Substitutions in a minibinder against a bacterial glutaredoxin domain

The target is a bacterial glutaredoxin domain-containing protein.

Target sequence: MKKVEVYYATYCPYSIKALKMLDEKGIEYKSYAIDDDEDKLREKLGEYYKIEGKVTVPQIIVDNKRIGGYDDIKKLDEEGRFDEIFLG

Starting binder, 89 residues: QPLPHFTERELRRLARSFRSPEIRELLERAIDARGKPGPRQLDMIVDAFRKARRAGDAKQLRRLAVTVRHFLNGDEGAEDDAAIDAAAQ

Structure prediction before any mutation:
Amino acid sequence: MKKVEVYYATYCPYSIKALKMLDEKGIEYKSYAIDDDEDKLREKLGEYYKIEGKVTVPQIIVDNKRIGGYDDIKKLDEEGRFDEIFLG
Amino acid sequence: QPLPHFTERELRRLARSFRSPEIRELLERAIDARGKPGPRQLDMIVDAFRKARRAGDAKQLRRLAVTVRHFLNGDEGAEDDAAIDAAAQ
Repeated sequence: MKKVEVYYATYCPYSIKALKMLDEKGIEYKSYAIDDDEDKLREKLGEYYKIEGKVTVPQIIVDNKRIGGYDDIKKLDEEGRFDEIFLG
Repeated sequence: QPLPHFTERELRRLARSFRSPEIRELLERAIDARGKPGPRQLDMIVDAFRKARRAGDAKQLRRLAVTVRHFLNGDEGAEDDAAIDAAAQ
């Protein structure tokens, strides 16, 4: 089983779309809302994953490797690579 | 962190506890259409409303309402993303 983690904001529609997609695909994941500590958590995410520029949400992590946001997992699904990455 | 868990009865009780008629109506509509944001995601959103109310965080309540209206009104249109991003600032 792959370890899947998602950092998200409750007020962000792309965050909500990502969580819904993972649920619909039957993916187990741990999720972390950044709402209460936005600046601190975005800074920590940028430092740990070496993200240049604006640190957005959602941030989807599989086995400690950053996959990206909603657009990235949607693209993986459209390319037929979702199961390879998330289930492997 | 596990997502919050509410029964439908609990969700409606939480929604009705808001003093704002606009928020009450919005949340009742979201509960009726819980498939649009996703059923687990609805629990998370309602819990976020409760936390924002407890904290007196009017800006967060407004951001959450915009997000809920997005899912209720058109949900999939890319044209609403810029408006939602602007409202979230």

Nothing here is measured in a lab: every structure and every effect on binding is a computed prediction.

The first design makes R40I and M44R in the binder's helix 3. R40 forms a salt bridge with target D23, and M44 rests against target Y8, T10, I16 and L19. Engineered into the starting binder, the pair is predicted to loosen binding greatly. No reliable complex emerges, and the starting binder remains the parent. Isoleucine cannot pair with aspartate, and arginine brings charge to a largely nonpolar patch, so either could be responsible.

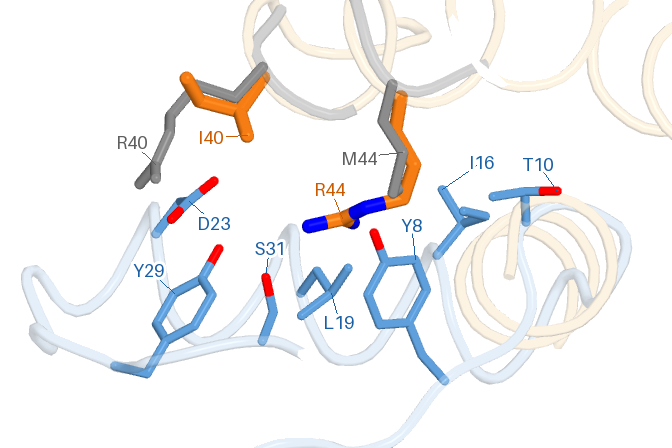
R40I and M44R near target Y8, T10, I16, L19 and D23, with old side chains in gray, new ones in orange and target residues in blue. Throughout, dashed lines are the polar contacts of just the one model drawn; only those that persist from model to model count as bonds in the text.

Next come Q41M and D81L. Q41, in helix 3, lies against target I16, L19 and K20 and hydrogen-bonds to D23, while D81, in helix 5, only grazes target Y14. What these substitutions produce is much weaker predicted binding, and they are dropped. The model cannot place the binder with confidence. Methionine lacks the amide that bonds to D23, a plausible cost, though D81L may contribute.

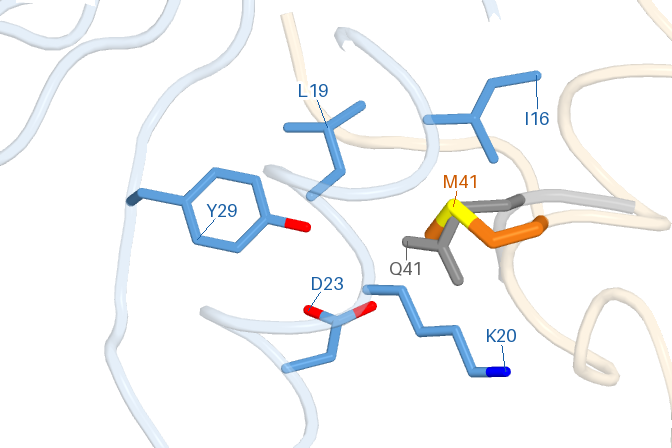
Q41M beside target I16, L19, K20 and D23.

Another design pairs Q1T with F71Y. Q1 makes a backbone-to-backbone hydrogen bond with target strand residue S31, and F71, in helix 4, covers target P13, I16 and K17. As far as predicted binding goes, the pair is detrimental, so the parent stays. T1 has no lasting contact, and Y71 only brushes I16 and K17. The added hydroxyl may suit this nonpolar spot poorly, but the lost S31 bond could also matter.

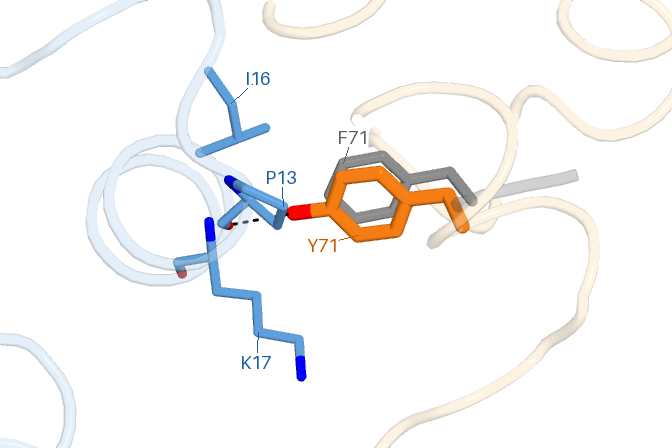
F71Y beside target P13, I16 and K17.

Q41E is then combined with T67Y. Q41 is the glutamine bonded to target D23; T67, in helix 4, touches target Y11 and P13 and hydrogen-bonds to the Y11 backbone. With these substitutions, the binder is expected to bind far less tightly, and neither is kept. Its position on the target becomes uncertain. Glutamate would face a like charge on D23, and tyrosine is probably too large for threonine's place.

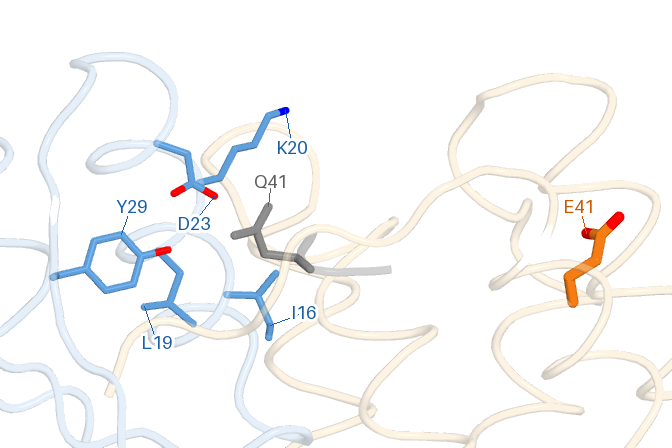
Q41E beside target I16, L19, K20 and D23.

I84F enlarges a helix 5 residue that sits against target P13. Introduced into the parent, it roughly preserves predicted binding and is not adopted. F84 still meets P13, binder A78 gains a backbone hydrogen bond to target Y14, and binder D81 contacts target T56. The position seems to accept either hydrophobic side chain, and the extra contacts bring no clear gain.

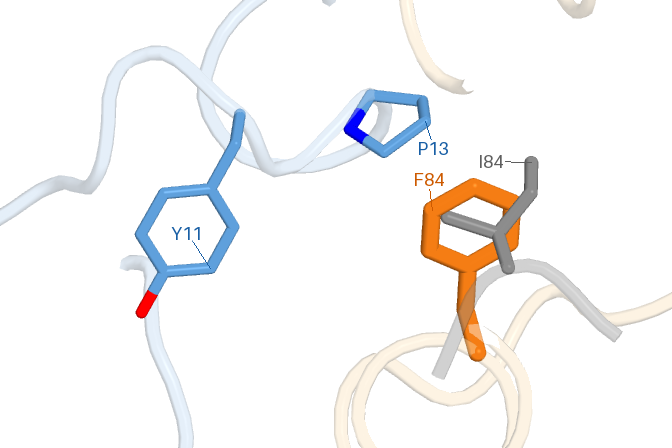
I84F beside target Y11 and P13.

T67F and F71R both alter helix 4, where T67 bonds to the target's Y11 backbone and F71 lies over its P13, I16 and K17. What they produce in the prediction is much weaker binding, leaving the parent unchanged. No dependable pose is found. Phenylalanine adds bulk and removes a hydroxyl, while arginine brings positive charge toward target K17; the two effects cannot be separated.

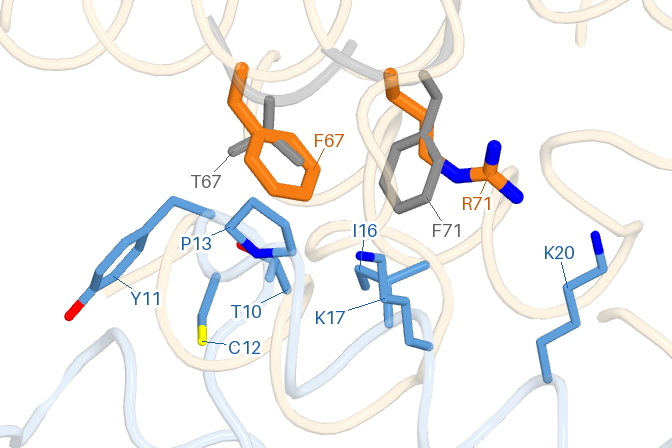
T67F and F71R near target Y11, P13, I16 and K17.

R63K changes a helix 4 arginine that leans on target Y11, hydrogen-bonds to it and forms a salt bridge with target E38. For predicted binding, R63K is about neutral, and the parent keeps arginine. K63 still leans on Y11 but makes neither polar contact, while binder I45 now touches target I16. A long, positive side chain may be enough here, even without those particular bonds.

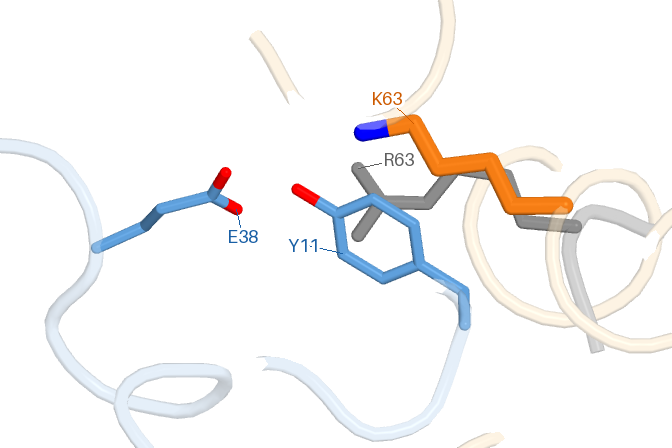
R63K beside target Y11 and E38.

A30L falls in helix 2, where the alanine has no regular contact with the target. With A30L, the binder is expected to bind more tightly, and this design becomes the parent. L30 has no regular target contact either, so the interface offers no explanation. Leucine might improve packing within the binder, but that is conjecture.

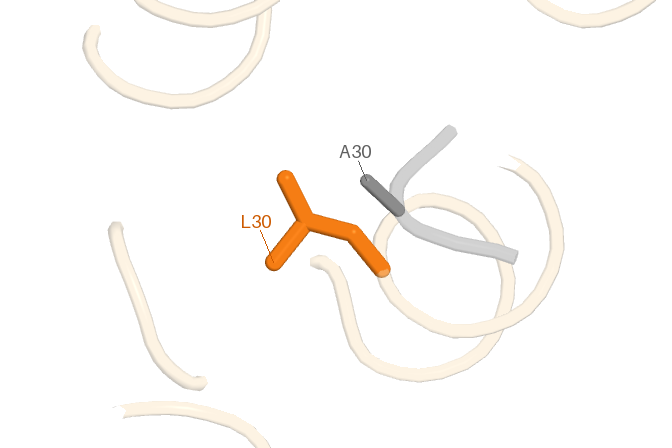
A30L, with no target residue close enough to be drawn.

E79W replaces a binder loop glutamate that makes no consistent target contact. Built into the parent, it is predicted to loosen binding sharply and is discarded. The model no longer settles on a bound arrangement. No lost contact accounts for this; perhaps the large ring disturbs the loop or crowds the nearby target surface.

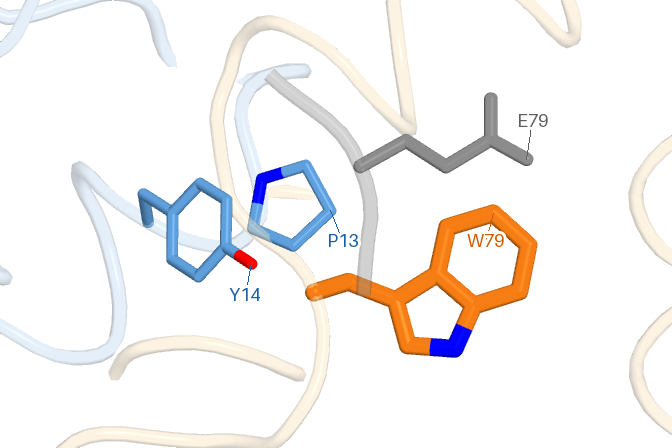
E79W near target P13 and Y14.

The next design joins Q41I to T67Y, replacing the glutamine that bonds to target D23 and the threonine that bonds to the target's Y11 backbone. What this produces is far weaker predicted binding, and the parent stands. There is no trustworthy complex to inspect. Isoleucine cannot hydrogen-bond through its side chain, but T67Y also appeared with Q41E and could explain both results.

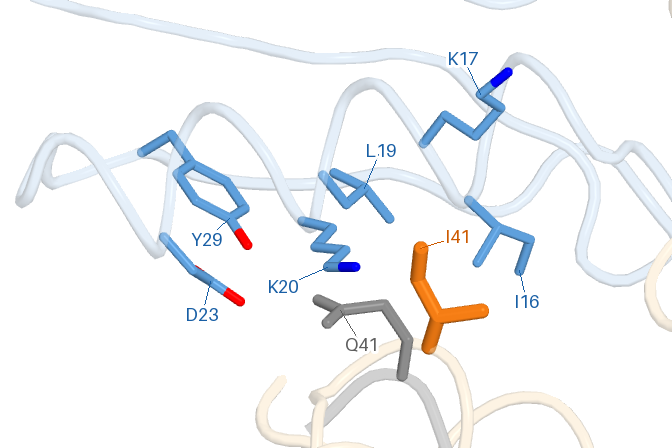
Q41I beside target I16, L19, K20 and D23.

G35W and Q41W introduce two tryptophans. G35, in a binder loop, hydrogen-bonds through its backbone to target K20, and Q41 lies against that same lysine as well as target I16, L19 and D23. In terms of predicted binding, the pair is strongly detrimental and is set aside. The binder's placement is unresolved. Two large rings may overcrowd this region, and the loop may need glycine's flexibility.

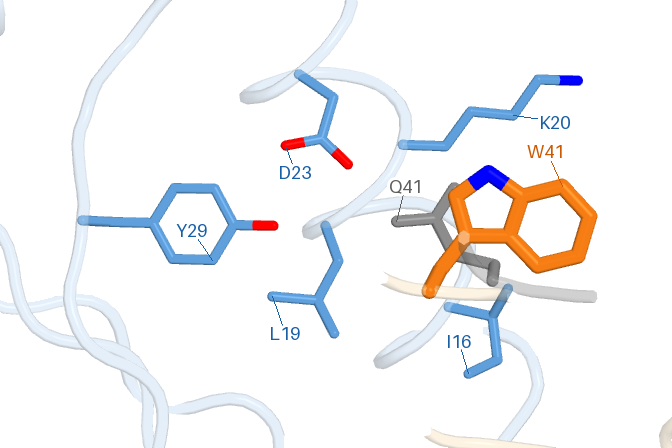
Q41W beside target I16, L19, K20 and D23.

R40K and F71H change the salt-bridge partner of target D23 and the ring over target P13, I16 and K17. With both, the binder is expected to bind less tightly, so neither goes forward. K40 hardly reaches D23, and H71 keeps P13 and I16 but loses K17. Lysine's shorter reach and histidine's smaller, more polar ring are both plausible causes.

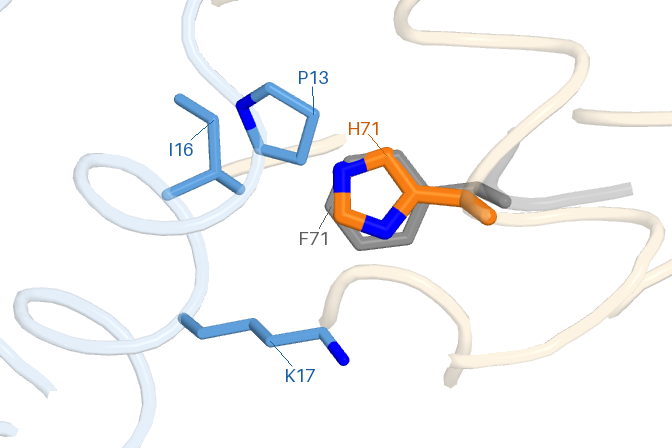
F71H beside target P13, I16 and K17.

H70F is paired with A78P. H70, in helix 4, touches target P13, while loop residue A78 has no stable target contact. Engineered into the parent, the pair is predicted to tighten binding, and both join A30L in a new parent. F70 spreads across target P13, Y14 and K17, P78 skims Y14, and binder D75 gains a salt bridge with K17. Meanwhile binder M44 loses target T10 and I16, and binder R63 loses its hydrogen bond to Y11. Broader nonpolar packing by F70 may outweigh these losses, or proline may steady the loop; neither substitution is tested alone.

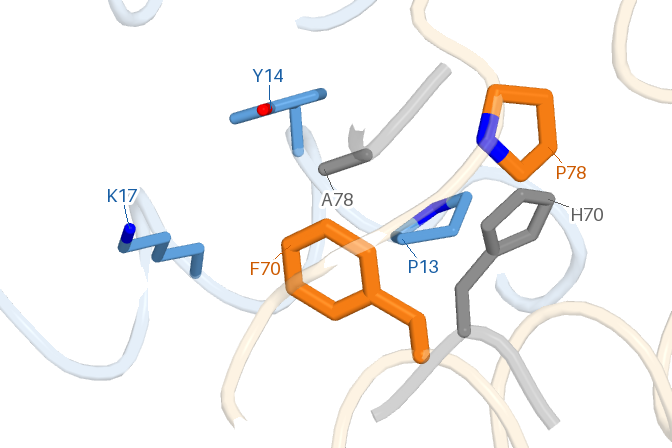
H70F and A78P near target P13, Y14 and K17.

E25A removes a charge from helix 2, at a position with no persistent target contact. What E25A produces is weaker predicted binding, and glutamate is retained. A25 also stays clear of the target. Binder R63 regains its hydrogen bond to target Y11, but the salt bridge from binder D75 to target K17 disappears. That loss may matter, though the contacts do not show how E25A causes it.

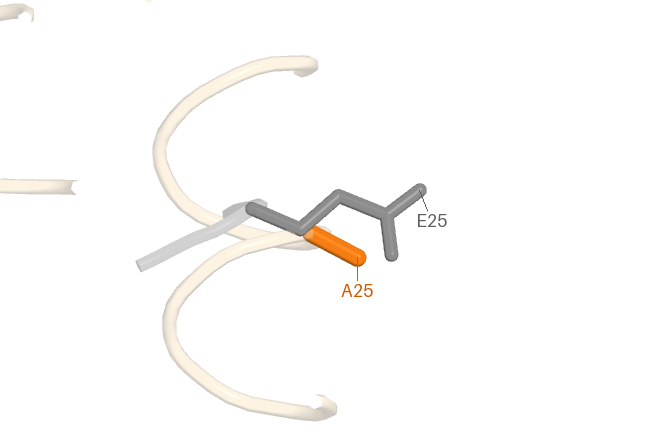
E25A, with no target residue close enough to be drawn.

D32E lengthens an acidic helix 2 side chain that has no regular target contact. As far as predicted binding goes, D32E is beneficial, and it is carried into the parent. E32 makes no regular contact either, leaving the gain unexplained by the interface. Glutamate generally favors helices more than aspartate does, which might stabilize the binder.

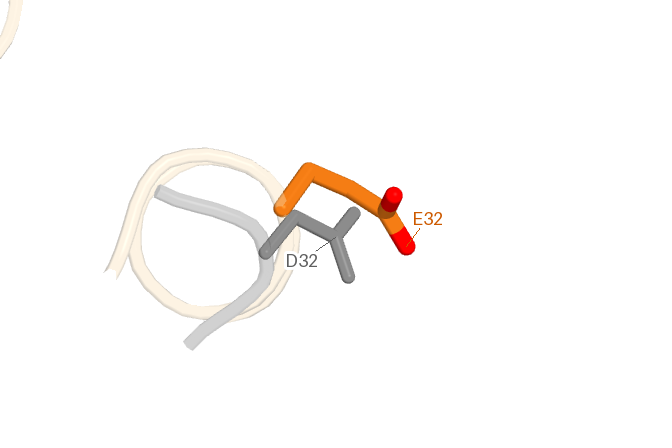
D32E, with no target residue close enough to be drawn.

R63A trims the arginine that rests on target Y11 and pairs with target E38. With R63A, the binder is expected to bind much less tightly, and the parent is kept. A63 still touches Y11, but the salt bridge is gone, as is a hydrogen bond the parent makes from T67 to the target's T10 backbone. Since lysine was tolerated in an earlier parent without the bridge, length or overall positive charge probably matters more than that one bond.

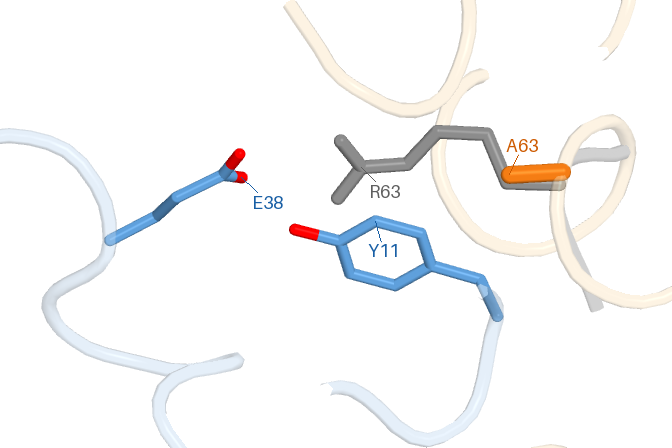
R63A beside target Y11 and E38.

R63Q and T67A alter two helix 4 residues that flank target Y11, with R63 also reaching target E38 and T67 bonding to the target backbone at T10 and Y11. Placed in the parent, they are predicted to loosen binding greatly and are not kept. The model finds no convincing complex. Glutamine removes the charge and alanine the hydroxyl, and either loss might be enough.

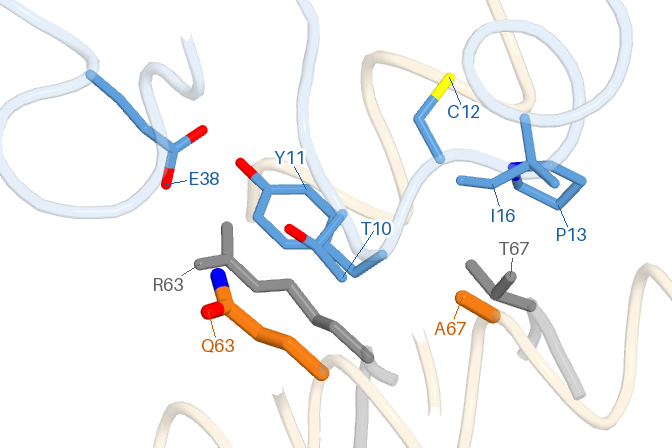
R63Q and T67A near target T10, Y11, P13 and E38.

The best design overall carries A30L, D32E, H70F and A78P. It has a confidently modelled interface and is predicted to bind far better than the starting binder.

Final binder: QPLPHFTERELRRLARSFRSPEIRELLERLIEARGKPGPRQLDMIVDAFRKARRAGDAKQLRRLAVTVRFFLNGDEGPEDDAAIDAAAQ

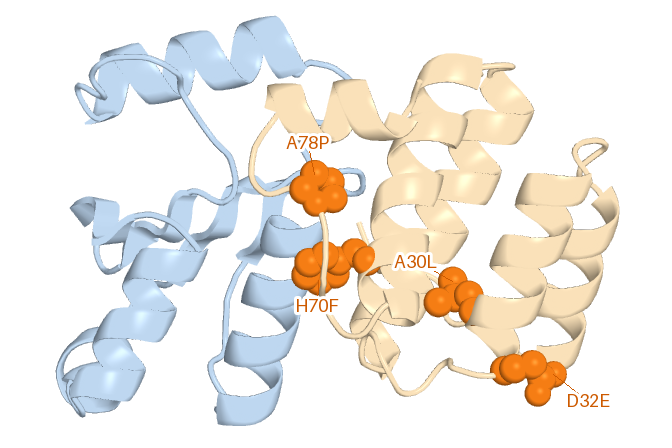
The final complex, with the target in pale blue, the binder in pale orange and the side chains that differ from the start as orange spheres.

For this target, the predictions favor a binder whose helices 3 and 4 cover the T10–Y11 loop and the helix running from P13 to D23. On helix 3, they favor arginine at 40 and glutamine at 41 to meet target D23, and methionine at 44 against target Y8 and L19. On helix 4, they favor a long, positive side chain at 63 near target Y11 and E38, a small hydroxyl-bearing threonine at 67 against the loop backbone, and phenylalanines at 70 and 71 over target P13, Y14, I16 and K17. Except at 63, these preferences rest on paired substitutions and are tentative.

Around this core, binder A48 and L64 pack on the target loop, Q60 bonds to target D35, and binder D75 and D81 pair with target K17 and R42. Position 84 accepts isoleucine or phenylalanine against target P13. The predictions argue against alanine at 63, tryptophan at 79 and, less certainly, replacing Q41 or T67 or making 71 more polar. Away from the interface, they favor glutamate at 25 and 32 and leucine at 30, for reasons the contacts leave open.